# Binder variants against a DJ-1/PfpI family protein

The target was a DJ-1/PfpI family protein from Erysipelotrichaceae.

Target sequence: MKAAVLLANGVEEAESVTIVDFLRRAAILCTTFSVDEREITGMQGIRFFADEKLNDSIFDYDMLVVPGGRESIVRFQTDPKVLEILQRFNEEGKWVCAMCSGTRMLEAGDVIQRGRVTGYTGYEEQLKSGVFTDRIVERDGNLITSQGPATAYPFAFALIEAFGQDTTTLKERLMYSFAKGV

Starting binder sequence: SLKGEIRALIREAQELAKNNAFAKETVQELKDAFEANLGDVQTLESIKRDLQRLIEMLHGQNAWAAADAQ

A model of the two together, with the target as the first chain:
């Protein structure tokens, strides 16, 4: 089982890197797909490379993950291929995961279908096809959602758990329980 | 050959994954996909890339686990 993470310029770096880092620590094959060039400049000016330019091999993946951002979300919303990917993952019962402003893509792709979702503060009106909740991470059927950059850790743990892995040892090795007390 | 390279990568991935049940499942899935697509070069190239990435991740994970044990 393997995860695909969508990237574009203007993506939230902390969310994106945390998701990829944690999935790979769990030995989950995780590939980043850029909708444009492989070189990405995030919201905070950090430059890094996606593994691949977006291509149809993404349809062989079991989980789709849409991190937050500003310009990246505008870019995703204007791309019929991104909308097709969301719809096909949902129709095939694959994991459709998003966090922060990335959750707007769930509305754009029409994949919520009255499910429970969370998102960035104030997103009740942005995610009107669903039942908005205030959970740090929300899981309903094949949807996994989370709120903002600070919730990237619990979001990534939920992604790992969706593949059937226990996260107890990983959380200890990351000192998560210690840091969470802050 | 491409198939020969993939077989070698599968053997390496199996050894690296031997103590990790979920990694073993991933290796088995890639092996099954390889055997089902022997005539499809594009699919074989994708399987090769996936195996190479998995091997890199398992090397890193195994080094981290070894350091933690000591």
């Amino acid at each position: 089982m393997k995860a695909a993470v969508l990237l574009a310029n203007g993506v939230e770096e902390a969310e994106s890197v945390t998701i990829v880092d944690f999935l790979r620590r769990a030995a989950i094959l995780c590939t980043t797909f850029s909708v444009d060039e492989r070189e990405i400049t995030g919201m905070q000016g950090i430059r890094f490379f996606a593994d691949e330019k977006l291509n149809d091999s993404i349809f062989d993946y079991d989980m789709l993950v849409v991190p937050g951002g500003r310009e990246s979300i505008v870019r995703f919303q204007t791309d019929p291929k991104v909308l097709e990917i969301l719809q096909r993952f949902n129709e095939e019962g694959k994991w459709v995961c998003a966090m922060c402003s990335g959750t707007r893509m769930l509305e754009a792709g029409d994949v919520i279908q009255r499910g429970r979702v969370t998102g960035y503060t104030g997103y009740e009106e942005q995610l009107k096809s669903g039942v908005f909740t205030d959970r740090i991470v929300e899981r309903d059927g094949n949807l996994i959602t989370s709120q903002g950059p600070a919730t990237a850790y619990p979001f990534a743990f939920a992604l790992i758990e969706a593949f059937g892995q226990d996260t107890t040892t990983l959380k200890e090795r990351l000192m998560y329980s210690f840091a969470k007390g802050v | 050959s491409l198939k020969g390279e993939i077989r070698a990568l599968i053997r390496e991935a199996q050894e690296l994954a031997k103590n990790n049940a979920f990694a073993k499942e991933t290796v088995q899935e890639l092996k099954d996909a390889f055997e089902a697509n022997l005539g499809d070069v594009q699919t074989l190239e994708s399987i090769k890339r996936d195996l190479q990435r998995l091997i890199e991740m398992l090397h890193g994970q195994n080094a981290w686990a070894a350091a933690d044990a000591q």

All structures and binding changes were computed predictions, not measurements.

## D50H/M57F

In the starting binder, the initial baseline, D50 formed a salt bridge with target K2, M57 lay against target R24, and both touched target L29. Relative to the baseline, D50H/M57F was predicted to disfavor complex formation. The candidate had no reliable pose, so lost charge pairing and aromatic crowding remained conjectures. It was discarded.

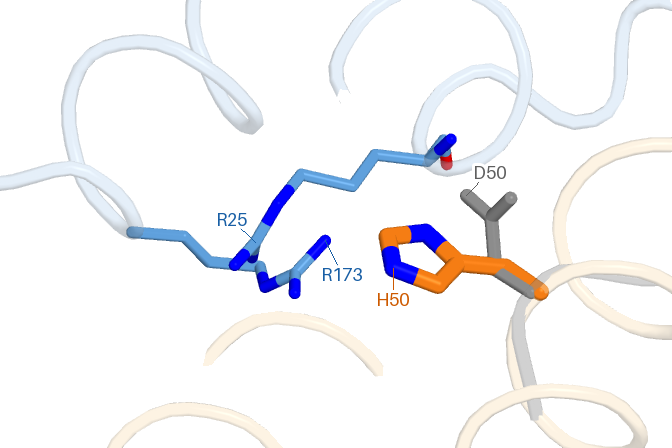
D50H near target R25 and R173, with the old binder overlaid on the new pose (old side chain gray, new orange, target residues blue). Dashes in these pictures mark polar contacts in a single prediction; the text follows the consensus of the predictions, so the two can differ.

## F22Y/D68I

Binder F22, on helix 2, rested on target Q165, while binder D68, on helix 3, paired with target R173. Carrying F22Y/D68I, the binder was essentially unchanged in predicted binding, and the baseline stood. Y22 contacted target I28 and Q165, I68 only grazed target R173, and binder R53 lost its salt bridge to target E52. Added packing may have offset the lost charge pairs.

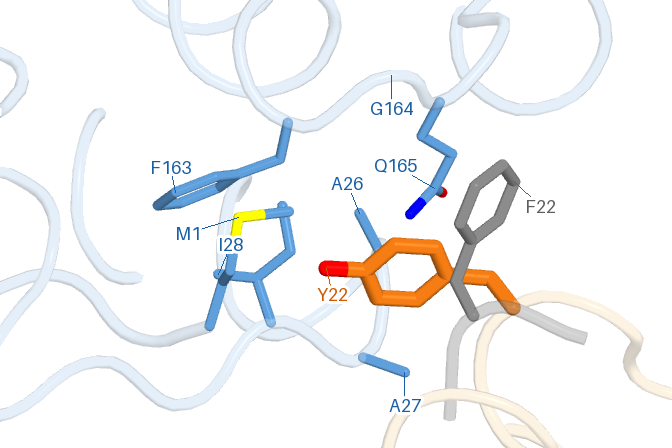
F22Y among target M1, A27, I28, F163 and Q165.

## S46W/Q61F

On helix 3, binder S46 had no persistent target contact, and Q61 hydrogen-bonded to the backbone of target R25. With S46W/Q61F, predicted binding got much better, and this candidate became the baseline. W46 packed against target D56 and S57, and F61 against target R25 and A27. Binder T26 gained a hydrogen bond to the target M1 backbone, and D50 to target Y61. Broader surface burial probably outweighed the loss of binder R53's bond to target T31 and the approach of binder E29 to the similarly charged target D62.

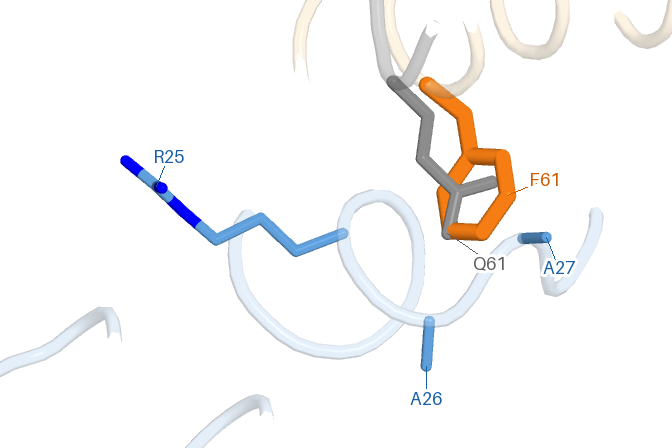
Q61F beside target R25, A26 and A27.

## R49H/D50K

Binder R49 formed a salt bridge with target E52, while D50 engaged target K2 and Y61. Relative to the baseline, R49H/D50K was predicted to strongly disfavor complex formation and was rejected. No dependable pose emerged. Plausibly, the mostly neutral histidine weakened pairing with target E52, while the new lysine repelled target K2.

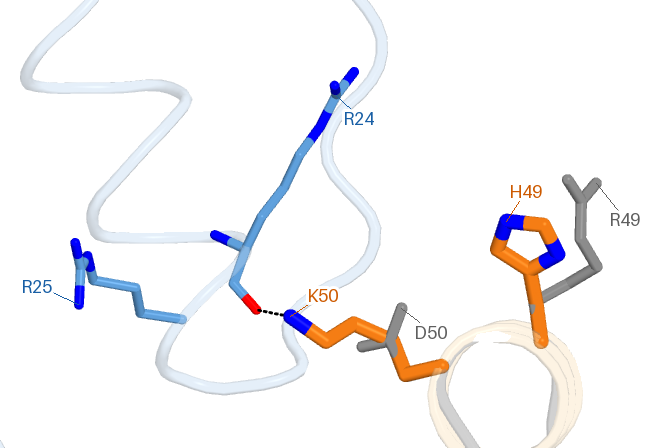
R49H/D50K with target R24 and R25, the old binder superimposed on the new pose.

## L54F/F61Y

Binder L54 only brushed target L29, and F61 lay against target R25 and A27. Carrying L54F/F61Y, the binder was about level with the baseline in modelled binding, so neither mutation was kept. F54 packed against target L29, and binder Y61 retained the phenylalanine's partners. Binder F22 exchanged target I28 and F163 for G164, perhaps cancelling any gain.

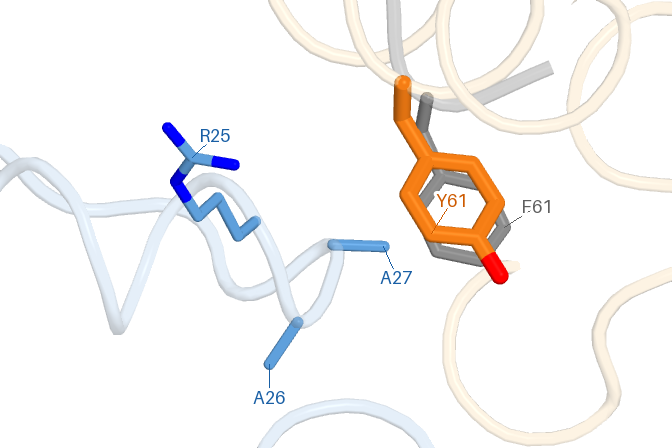
F61Y beside target R25, A26 and A27.

## D50M/L58Y

Binder D50 paired with target K2 and hydrogen-bonded to target Y61, whereas L58 scarcely reached target A27. With D50M/L58Y, predicted binding got much worse, and the baseline stayed. The candidate could not be placed confidently. Methionine cannot replace a carboxylate's charge, although the bulkier tyrosine may also have interfered.

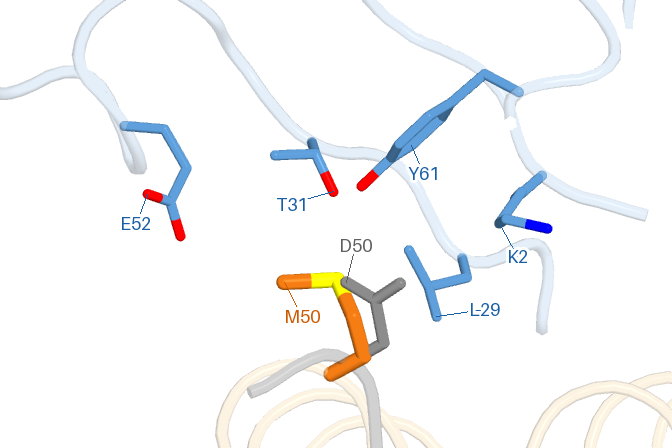
D50M with target K2, L29, T31, E52 and Y61.

## W46S/R53L

Binder W46 covered target D56 and S57, while R53 touched target D51 and paired with target E52. Relative to the baseline, W46S/R53L was computed to disfavor complex formation greatly and was dropped. S46 merely skimmed target E52, and L53 contacted target R24 and L29. Binder T26 and D50 lost their hydrogen bonds. The new hydrophobic contacts apparently could not replace the aromatic surface and polar interactions.

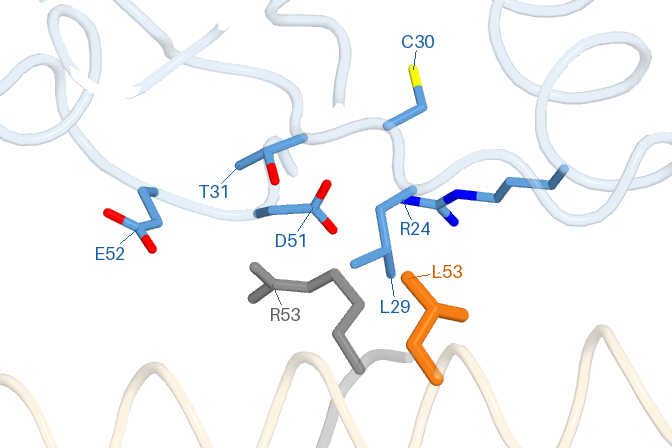
R53L among target R24, L29, T31, D51 and E52.

## L54Y/W64E

Binder L54 had marginal contact with target L29, and W64 rested on target L170 and R173. Carrying L54Y/W64E, the binder was improved in predicted binding and became the baseline. Y54 packed against target L29 and hydrogen-bonded to the target A27 backbone, which the earlier phenylalanine, lacking a hydroxyl, could not do. E64 formed salt bridges with target R25 and R173, suggesting that an acid suited this basic patch. The contributions were not separated.

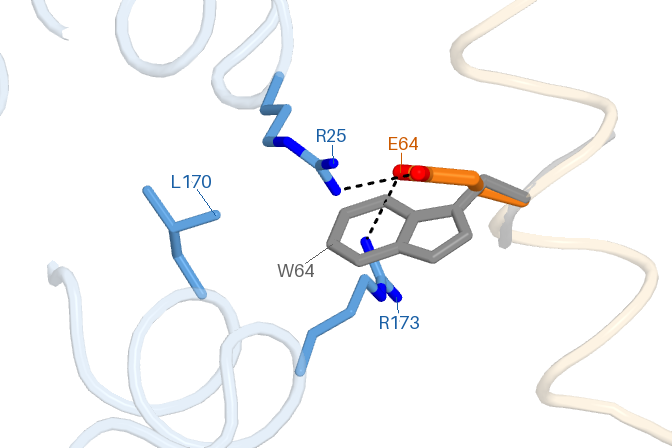
W64E with target R25, L170 and R173.

## F22K/E64Y

Binder F22 now nestled among target M1, A27, I28, F163 and Q165, while E64 bridged target R25 and R173. With F22K/E64Y, modelled binding got worse, and the baseline was retained. K22 kept only target Q165, Y64 hardly reached target R25, and binder F61 lost target A27. Reduced hydrophobic packing and lost charge pairing were both plausible causes.

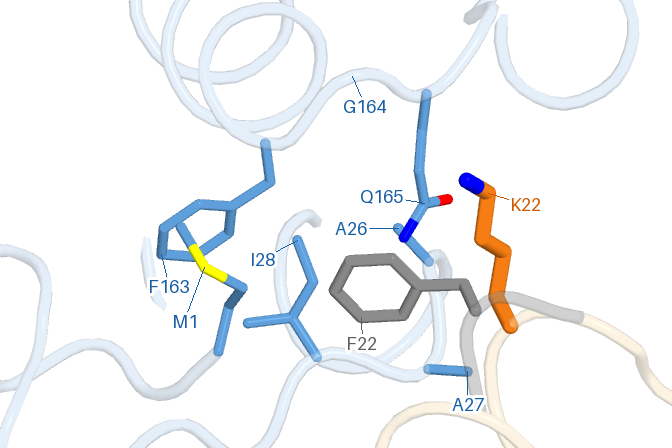
F22K with target M1, A27, I28, F163 and Q165.

## T26W/W46S

Binder T26 hydrogen-bonded to the target M1 backbone, and W46 lay over target D56 and S57. Relative to the baseline, T26W/W46S was predicted to strongly disfavor complex formation and was set aside. W26 packed against target M1, which binder E29 no longer contacted, and S46 only grazed target K2 and D60. This second large loss involving W46S suggested a need for bulk there, though neither candidate isolated that mutation.

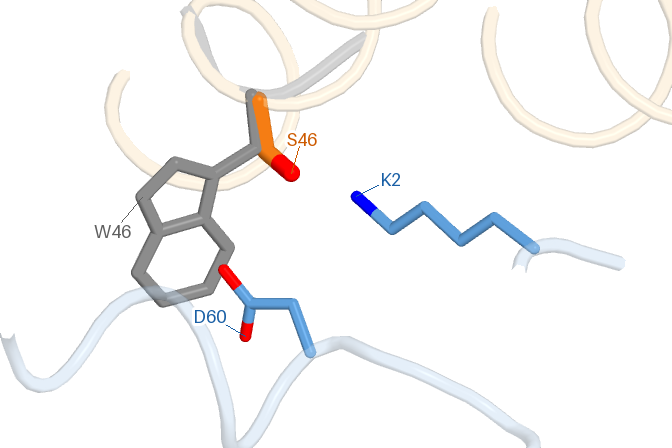
W46S near target K2 and D60, with the old binder overlaid on the new pose.

## R49K/R53A

Both binder arginines paired with target E52; R49 also hydrogen-bonded to target S57, and R53 to the target D51 backbone. Carrying R49K/R53A, the binder was impaired in predicted binding, leaving the baseline in place. K49 preserved the salt bridge but not the hydrogen bond, and A53 made no lasting contact. Arginine's reach and branched hydrogen-bonding group probably mattered alongside its charge.

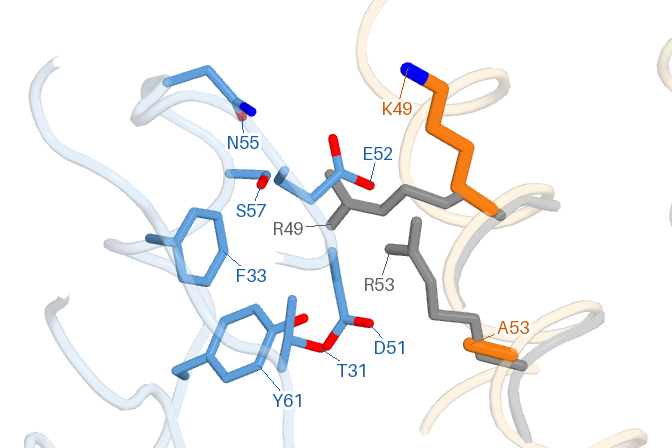
R49K/R53A with target T31, D51, E52, S57 and Y61.

## F22D/Y54N

Binder F22 occupied the largely nonpolar patch around target I28 and F163, while Y54 engaged target A27 and L29. With F22D/Y54N, predicted binding got far worse, and the candidate was discarded. Its pose was uncertain, but small polar residues would presumably cover these surfaces poorly, and burying aspartate is costly.

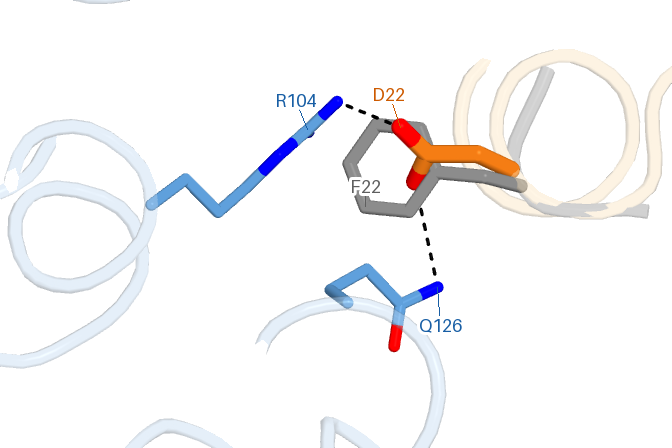
F22D with target R104 and Q126, the old binder superimposed on the new pose.

## T43K/F61V

Binder T43, on helix 3, had no stable partner, and F61 contacted target R25 and A27. Relative to the baseline, T43K/F61V was predicted to favor complex formation, and both mutations were carried forward. K43 formed a salt bridge with target D60, while V61 retained contact with target A27. The added charge pair may have helped, with a small hydrophobic residue apparently sufficing at binder position 61.

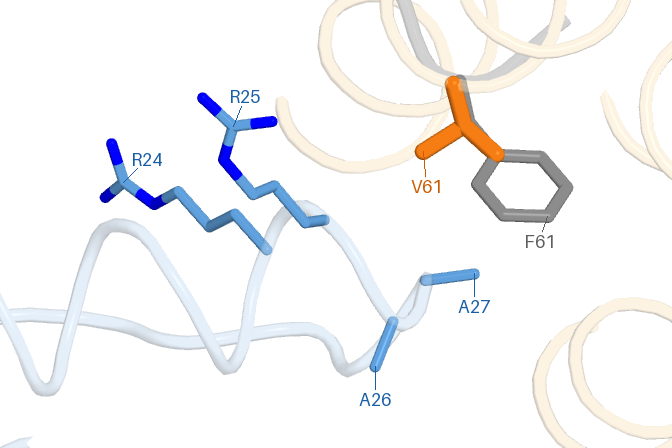
F61V beside target R24, R25, A26 and A27.

## Y54R/L58K

Binder Y54 bonded to the target A27 backbone and leaned on target L29, while L58 lightly touched target A27. Carrying Y54R/L58K, the binder was severely impaired in computed binding, and the baseline held. Without a trustworthy pose, contacts could not explain the loss, though positive charges may have suited this nonpolar loop poorly.

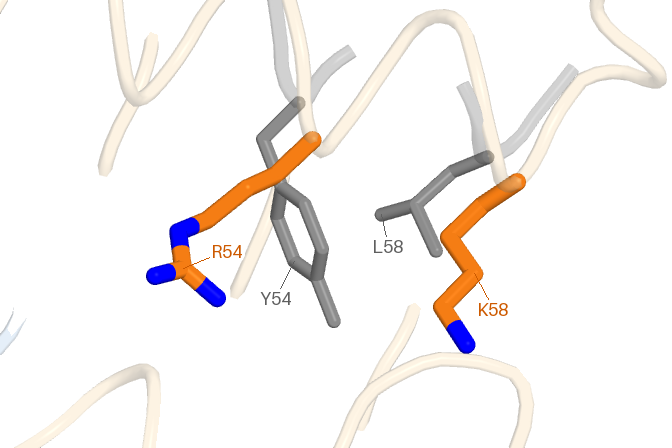
Y54R/L58K with the old binder overlaid on the new pose and no target residue near enough to draw.

## W46N/R49Y

Binder W46 packed against target D56 and S57, and R49 engaged target E52 and S57. With W46N/R49Y, predicted binding got much worse, and neither mutation was adopted. N46 only brushed target S57. Y49 touched target E52 and hydrogen-bonded to the target D51 backbone, while binder R53 switched its hydrogen bond to target T31. Binder T26 and D50 lost theirs. The rearrangement seemingly failed to replace the tryptophan's surface and the arginine's charge.

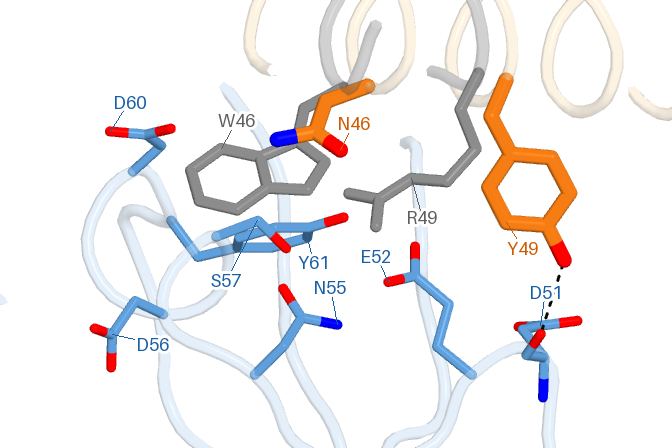
W46N/R49Y among target D51, E52, D56, S57 and Y61.

## L30R/D68L

Binder L30, on helix 2, sat at the fringe of target K2 and L29, and D68 paired with target R173. Relative to the baseline, L30R/D68L was predicted to strongly disfavor complex formation and was rejected. No reliable pose was obtained. Replacing D68 had been tolerated in F22Y/D68I, so repulsion between binder R30 and target K2 was a possible, but unisolated, cause.

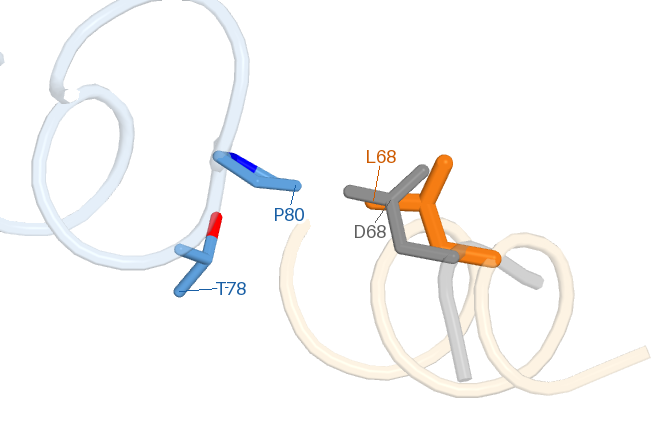
D68L with target T78 and P80, the old binder superimposed on the new pose.

## T43K/S46W/L54Y/Q61V/W64E

The best design overall carried these mutations and was predicted to bind far better than the start, with a confidently modelled interface.

Final binder sequence: SLKGEIRALIREAQELAKNNAFAKETVQELKDAFEANLGDVQKLEWIKRDLQRYIEMLHGVNAEAAADAQ

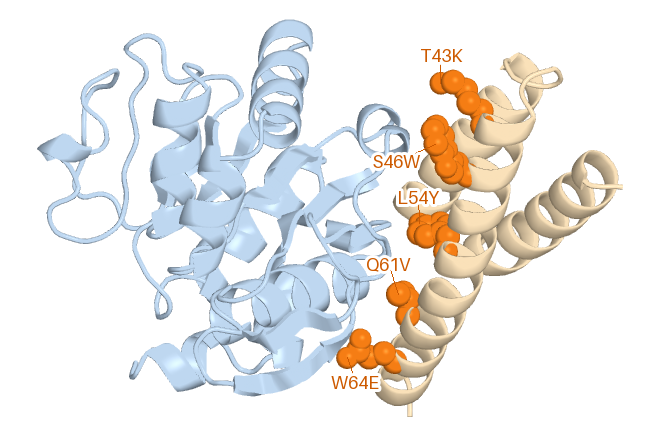
The final complex, with the target pale blue, the binder pale orange and side chains differing from the start as orange spheres.

Although paired mutations left individual contributions uncertain, the predictions favored complementary charges along binder helix 3: K43 facing target D60, R49 and R53 around target E52, D50 at target K2 and Y61, and E64 at target R25 and R173. Binder D68 also paired with target R173 but appeared less essential.

They also favored aromatic packing, with binder W46 over target D56 and S57, F22 near target I28 and F163, and Y54 on target L29, its hydroxyl reaching the target A27 backbone. Hydrophobic binder M57 and V61 covered the same loop, while binder T26 and E29 hydrogen-bonded to the target M1 backbone. The predictions argued against candidates that shrank binder W46, removed the charge at binder positions 49, 50 or 53, or introduced charge at binder positions 22, 30, 54 or 58.